Minibinder variants against a DUF3870 domain-containing protein

Target, a DUF3870 domain-containing protein from Actinomycetota (possibly one domain of it): MESVCINTYLFSGYARLPHDVSHQPVNARVGVVLEVDETGMIVGVSSTLLTELARDYLARLLCGRSVITERQEMESLVRRRYRGHSQGALIFALRRVFEAVDQSPIVIETQAP

Starting minibinder, 65 residues: SKEFTKEEKEEIENYLEMIQSYSGNALNNFKEGSEGAMKRLIKNLKGIKSASKELIKYIKEKMAQ

Folding the sequences together gives this model.
């Protein structure tokens, strides 16, 4: 494969943040970005969480898991372990990522006629 | 108690956006029309069903408070 050495896919998903009325950024959202190999294994994680620690922590929760077979476990881990304000939005963002995976070559090529 | 909080409204909107996304994907898969696309359409409809069920339960619980 001389022209391309990348064998992964990049998926992203975004969701609305819950917020108070007193000081609101309009349309505030949190994003989750997953790099996934051809088997569905997560090999990279990024997010729009504000602190490096939060971004790194989310990566530690999700890296090495399958976006095909471990979706409920990943949601459960975020629910149990990510105790920050963005917890709910992260779960919705993950679900948007799973939807994108379902529309991707990882799933479509295995189901193509 | 009679009105949804801002946090509750954002939660409801997140569910509705998921349903909207599934519906858009379902329409595109229907327009494609292949056997594989029709299988994906069914998966989209199952997603709508699941998200709707969760949202209905959420709304009922919050309205009962």
């Amino acid at each position: 494969m001389e022209s391309v050495c990348i064998n992964t896919y990049l998926f992203s998903g975004y969701a609305r943040l819950p917020h108070d009325v007193s000081h609101q950024p309009v349309n505030a959202r949190v994003g989750v970005v997953l790099e996934v190999d051809e088997t569905g294994m997560i090999v990279g994680v990024s997010s729009t969480l504000l602190t490096e620690l939060a971004r790194d922590y989310l990566a530690r929760l999700l890296c090495g898991r399958s976006v095909i077979t471990e979706r409920q476990e990943m949601e459960s881990l975020v629910r149990r372990r990510y105790r920050g304000h963005s917890q709910g939005a992260l779960i919705f963002a993950l679900r948007r990522v799973f939807e994108a995976v379902d529309q991707s070559p990882i799933v479509i090529e295995t189901q193509a006629p | 108690s009679k009105e949804f909080t801002k946090e509750e409204k954002e939660e409801i909107e997140n569910y509705l956006e998921m349903i909207q996304s599934y519906s858009g994907n379902a329409l595109n898969n229907f327009k494609e029309g292949s056997e594989g696309a029709m299988k994906r359409l069914i998966k989209n409809l199952k997603g709508i069903k699941s998200a709707s069920k969760e949202l209905i339960k959420y709304i009922k619980e919050k309205m009962a408070q």

The site on the target includes a strand and loop running from Arg16 to His19, nearby Arg29, and a helical surface bearing Phe92, Arg95, Arg96 and Glu99. The binder meets it mainly through helix 1, with some help from helix 2. All structures and binding effects here are computed, not measured. Each trial mutates the baseline, the best design so far, and only a predicted improvement is carried forward.

Trial 1. Glu13Gln removes a charge from binder helix 1, where the glutamate lies against target Arg16 and forms a salt bridge with it. Is this a better binder than the baseline? Prediction: No, they are on par. Gln13 stays against the arginine and hydrogen-bonds to it, which may make up for the lost charge pairing.

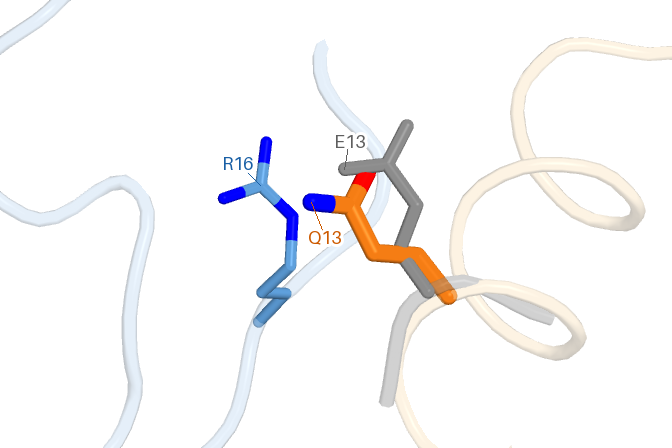
Glu13Gln beside target Arg16, with the old side chain gray, the new one orange and the target blue. These views use one predicted model apiece and draw its polar contacts as dashes; only those that persist from model to model count as bonds in the text.

Trial 2. Glu13Trp replaces the same partner of target Arg16 with a large aromatic residue. Would you keep it or drop it? Prediction: Either way; modelled binding hardly shifts, so the baseline stays. Trp13 rests on the arginine, while binder Lys43 loses its salt bridge to target Asp102 and its proximity to the like-charged target Arg71. A charge at binder position 13 seems dispensable.

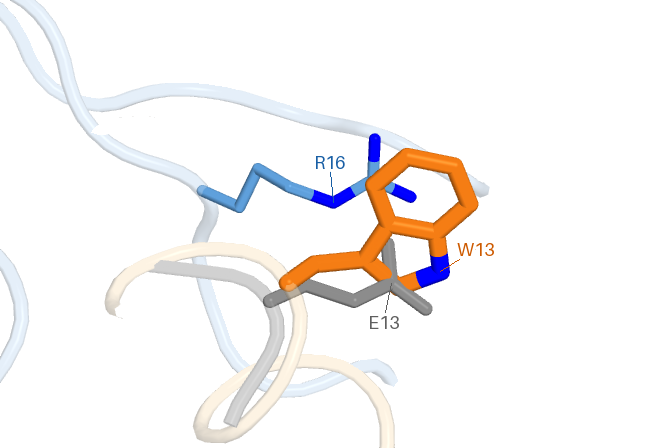
Glu13Trp beside target Arg16.

Trial 3. Asn14Trp enlarges a helix 1 residue that hydrogen-bonds to the backbone of target Arg16 and touches both that residue and target Phe92. True or false: the variant binds less tightly than the baseline. Prediction: False; computed binding is roughly equal. The binder sits differently, but Trp14 retains those interactions and reaches target Leu17 and Pro18. Preserving the hydrogen bond may be why the bulk is tolerated.

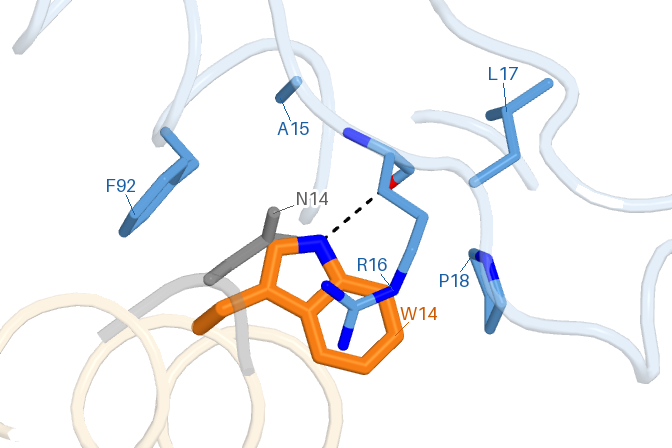
Asn14Trp with target Ala15, Arg16, Leu17, Pro18 and Phe92.

Trial 4. Met18Leu alters a helix 1 side chain lying against target Phe92 and Arg95. Does this make a better binder? Prediction: Yes, it is expected to bind better and becomes the baseline. Leu18 contacts target Arg95 and Arg96. A less flexible hydrophobic side chain may settle more readily against the nonpolar stems of these arginines.

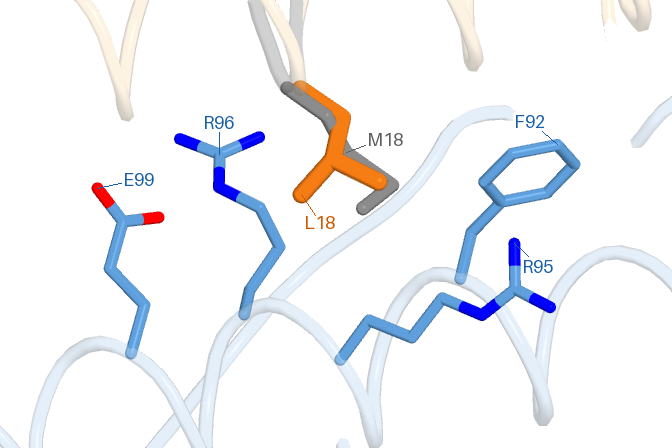
Met18Leu with target Phe92, Arg95, Arg96 and Glu99.

Trial 5. Asn14Gln lengthens the binder amide that touches target Phe92 and bonds to the backbone of target Arg16. Keep it or drop it? Prediction: Drop it; predicted binding suffers. No reliable bound arrangement emerges, so the new contacts are unknown. The extra methylene may put the amide out of position for the hydrogen bond.

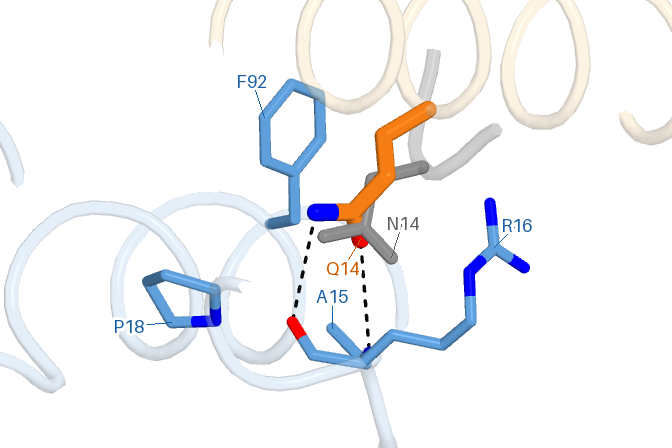
Asn14Gln with target Ala15, Arg16, Pro18 and Phe92.

Trial 6. Glu17Trp replaces a helix 1 glutamate that forms salt bridges with target Arg16 and Arg29. True or false: this weakens binding. Prediction: True; modelled binding is far weaker. The binder cannot be placed with confidence. Lost charge pairing and added bulk could both contribute.

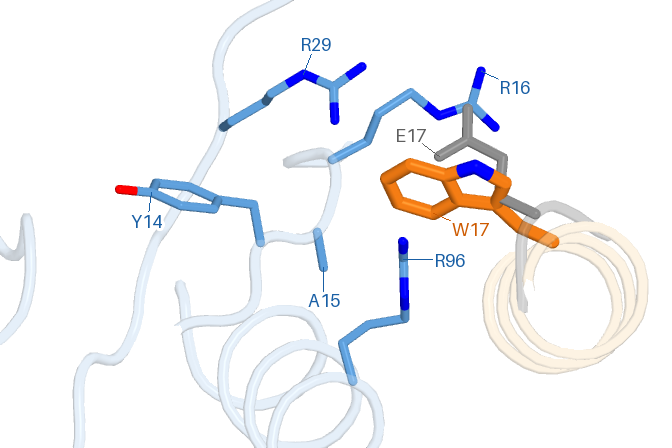
Glu17Trp with target Tyr14, Ala15, Arg16, Arg29 and Arg96.

Trial 7. Glu13Gln again neutralizes a salt-bridge partner of target Arg16, now in the binder carrying Leu18. Is this version better than the baseline? Prediction: No, the two are about level. Gln13 touches the arginine without a hydrogen bond this time, suggesting that neither polar interaction matters much here.

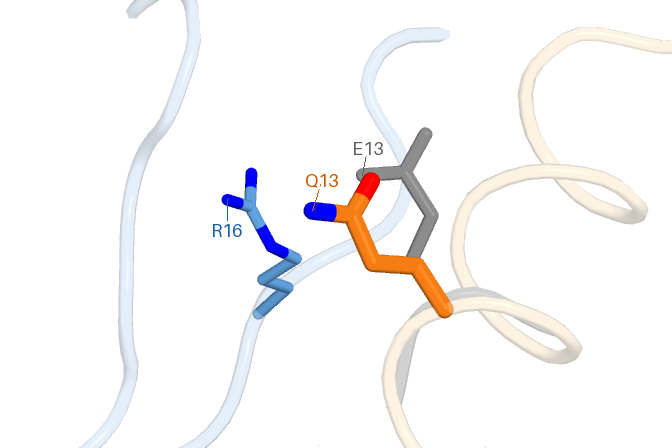
Glu13Gln in the Leu18 binder, beside target Arg16.

Trial 8. Asn14Leu puts a similarly sized hydrocarbon where the binder's asparagine meets target Phe92 and bonds to the backbone of target Arg16. Would you keep it? Prediction: Drop it; computed binding suffers greatly, and no dependable pose is found. Leucine's side chain cannot hydrogen-bond. Taken with the tryptophan and glutamine variants, this suggests a need for a well-placed donor more than a particular size.

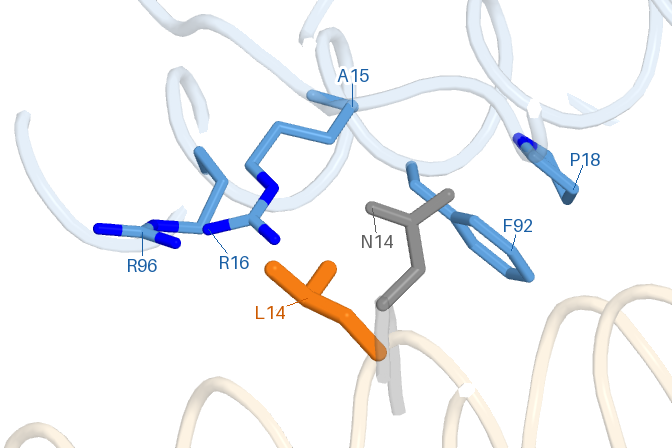
Asn14Leu with target Ala15, Arg16, Pro18, Phe92 and Arg96.

Trial 9. Glu10Ala trims a helix 1 residue that touches target Pro18 and forms a salt bridge with target Arg16. True or false: the variant binds less tightly. Prediction: False; it is predicted to bind more tightly, and the baseline becomes Glu10Ala+Met18Leu. Ala10 retains only the proline contact. Perhaps holding a long, charged side chain against this loop costs more than the salt bridge returns.

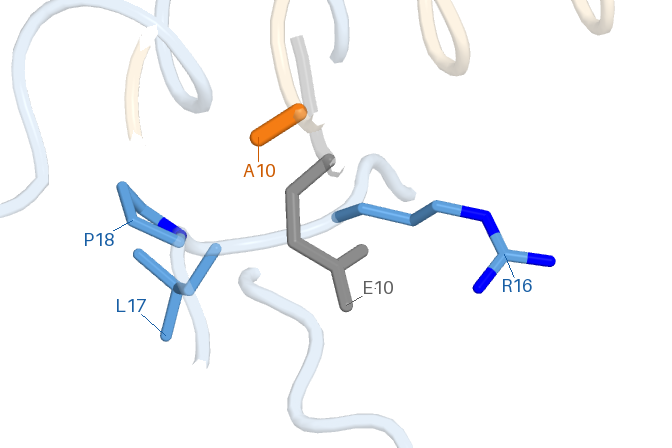
Glu10Ala with target Arg16, Leu17 and Pro18.

Trial 10. Glu11Ile puts a hydrophobic residue in helix 1, where the glutamate leans on target Phe92. Is the result a better binder? Prediction: No, it is on par with the baseline. Ile11 only grazes the ring, so it probably buries little extra surface. Binder Lys6 also loses a salt bridge with target Asp20.

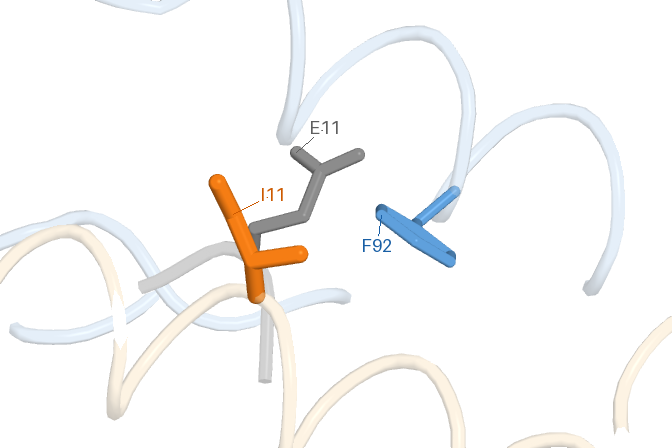
Glu11Ile beside target Phe92.

Trial 11. Ala51Leu enlarges a residue in binder helix 2 that has no consistent contact with the target. Keep it or drop it? Prediction: Keep it; modelled binding improves, and Leu51 joins the baseline. It merely brushes target Arg95, so the contacts do not explain the gain. Better packing within the binder is one possibility.

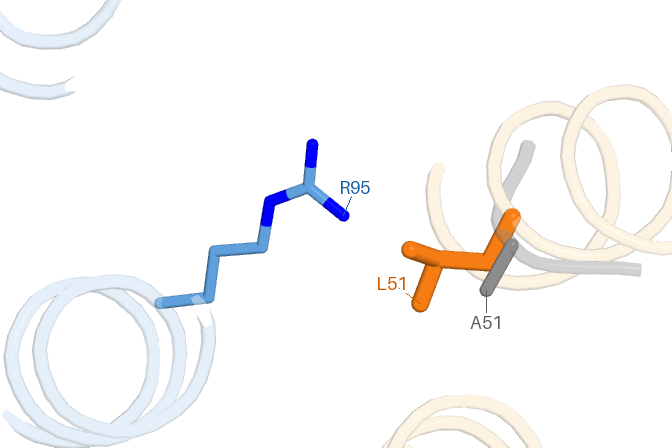
Ala51Leu beside target Arg95.

Trial 12. Ala10Val adds branching to the small binder residue resting on target Pro18. True or false: this loosens binding. Prediction: False; expected binding is about the same. Val10 touches target Arg16, Leu17 and Pro18, and binder Arg40 gains contact with target Gln103. The broader contact apparently brings no net benefit.

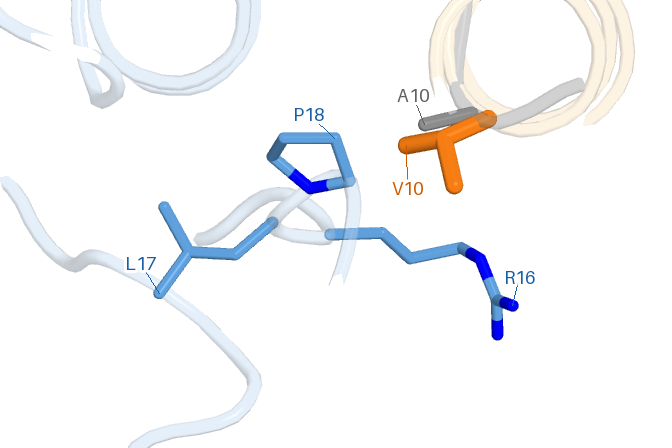
Ala10Val with target Arg16, Leu17 and Pro18.

Trial 13. Glu17Ala removes a binder carboxylate that, in this baseline, pairs with target Arg16, Arg29 and Arg96. Is this a better binder? Prediction: No, it is computed to be a poorer one. Ala17 makes only glancing contact with target Arg16 and Arg96. Since no bulk is added, the lost salt bridges are the likely cause.

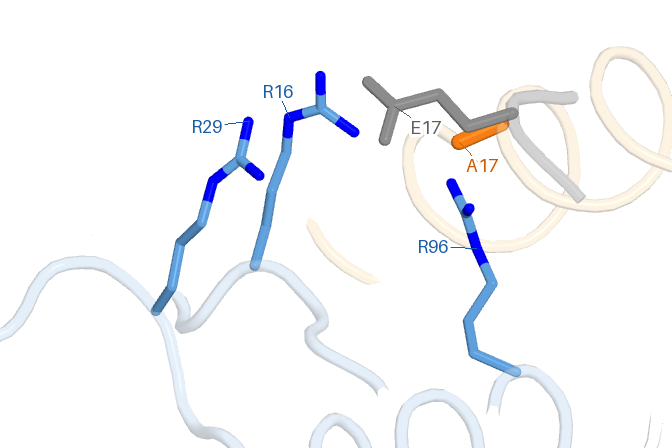
Glu17Ala with target Arg16, Arg29 and Arg96.

Trial 14. Leu18Tyr introduces an aromatic ring where the binder's leucine lies against target Arg95 and Arg96. Would you keep it or drop it? Prediction: Drop it; predicted binding falls sharply. The variant has no trustworthy bound pose. Tyrosine may be too large or too polar for a space that accepts leucine and methionine.

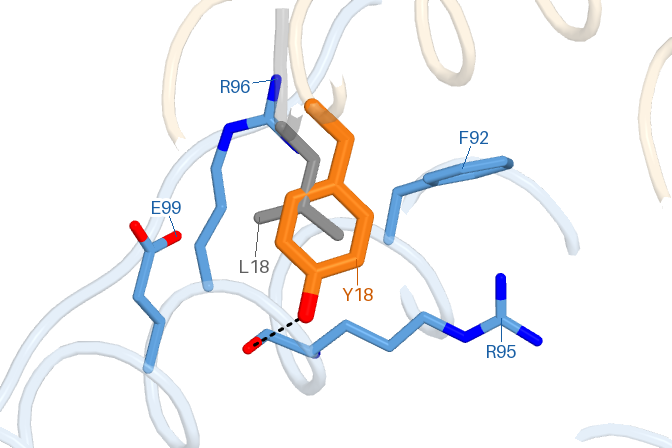
Leu18Tyr with target Phe92, Arg95, Arg96 and Glu99.

Trial 15. Glu17Pro substitutes proline for the helix 1 glutamate bridging target Arg16, Arg29 and Arg96. True or false: the variant binds less tightly. Prediction: True, and by a large computed margin. Pro17 scarcely reaches target Arg96, and binder Asn14 stops packing against target Arg16. Besides removing the charge, proline probably distorts the helix.

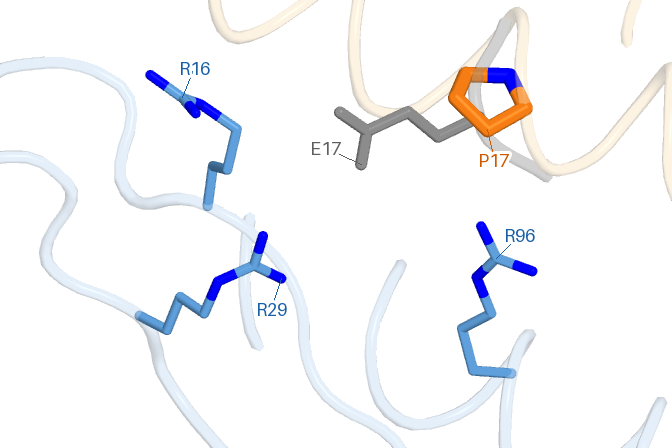
Glu17Pro with target Arg16, Arg29 and Arg96.

Trial 16. Glu17Asp shortens the binder's acidic link to target Arg16, Arg29 and Arg96. Does it bind better than the baseline? Prediction: No, their modelled binding is comparable. Asp17 forms a salt bridge only with target Arg16, suggesting that a negative charge here matters more than reaching every arginine.

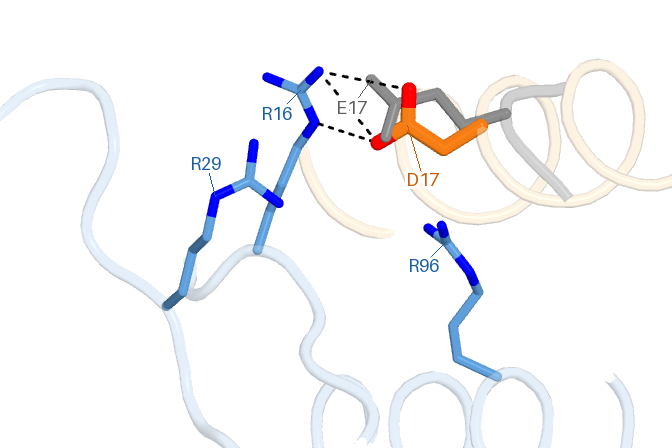
Glu17Asp with target Arg16, Arg29 and Arg96.

Trial 17. Lys6Glu reverses a charge near the start of binder helix 1, where the lysine touches target His19. Keep it or drop it? Prediction: Keep it; binding is expected to improve, and Glu6 enters the baseline. It touches target His19 and Asp20, while binder Leu18 trades target Arg96 for Phe92. Contact between two acids does not explain the gain; the shifted packing or a better overall charge match to this arginine-rich site might.

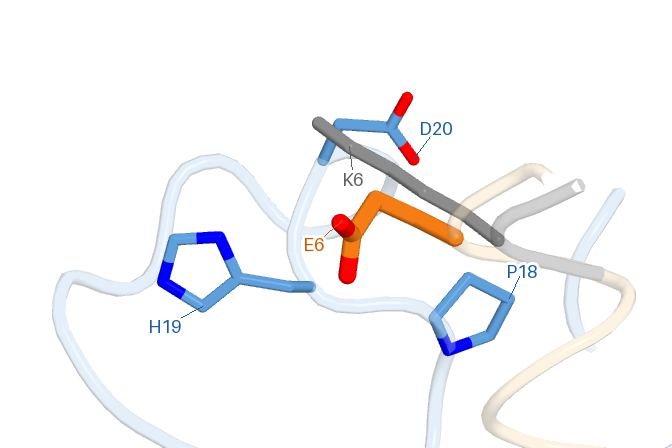
Lys6Glu with target Pro18, His19 and Asp20.

Trial 18. Ser21Thr adds a methyl group to a helix 1 residue that hydrogen-bonds to target Glu99. True or false: binding weakens. Prediction: False; computed binding is roughly unchanged. Thr21 bonds to target Arg96 instead. Binder Glu17 gains a backbone hydrogen bond with that arginine, binder Asn44 bonds to target Glu99, and binder Glu11 leaves target Phe92. These exchanges may cancel out.

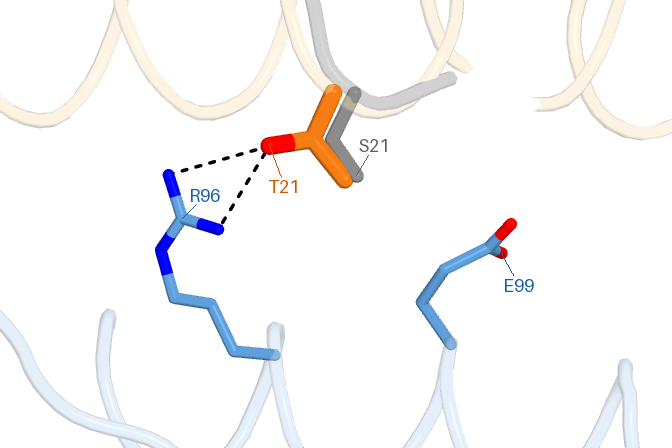
Ser21Thr with target Arg96 and Glu99.

Trial 19. Ala10Ser adds a hydroxyl to the binder residue against target Pro18. Is this version the better binder? Prediction: No, they are on par. Ser10 keeps that contact and hydrogen-bonds to the backbone of target Arg16. The new bond may only repay the cost of taking the hydroxyl out of water.

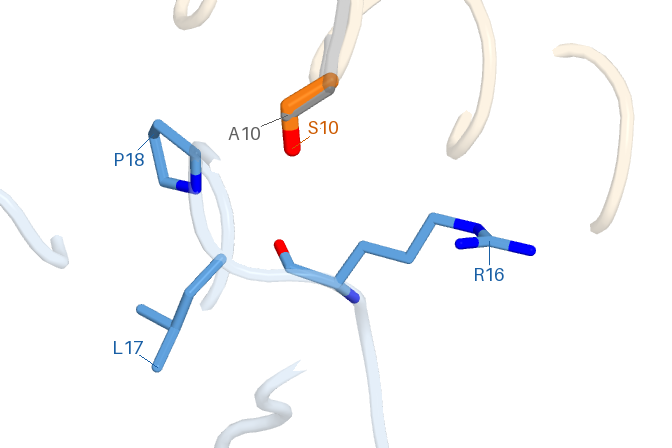
Ala10Ser with target Arg16, Leu17 and Pro18.

The best design overall is Lys6Glu+Glu10Ala+Met18Leu+Ala51Leu. It is predicted to bind far better than the starting design, and its interface is modelled with confidence.

Final sequence: SKEFTEEEKAEIENYLELIQSYSGNALNNFKEGSEGAMKRLIKNLKGIKSLSKELIKYIKEKMAQ

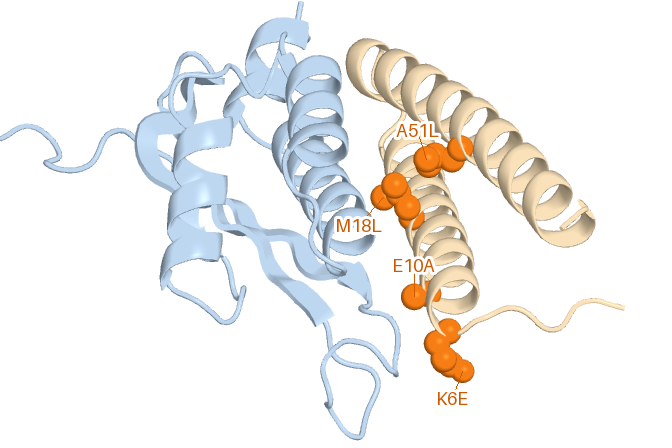
The final complex, with the target pale blue, the binder pale orange and the side chains that differ from the start as orange spheres.

The predictions favor an interface carried by binder helix 1, especially positions 14, 17 and 18. Position 14 suits a side chain that can hydrogen-bond to the backbone of target Arg16: asparagine, or tryptophan in a different pose. Position 17 calls for glutamate or aspartate facing the target's arginines. Position 18 does best with leucine against target Phe92 and Arg95.

Around this core, they favor a small, uncharged residue at binder position 10, glutamate at 6 and leucine at 51, although the last makes little direct contact. Binder positions 11, 13 and 21 accept the mutations tried without predicted gain. The choices to avoid, by these predictions, are glutamine or leucine at 14, tyrosine at 18, and loss of the acid at 17, above all to proline or tryptophan.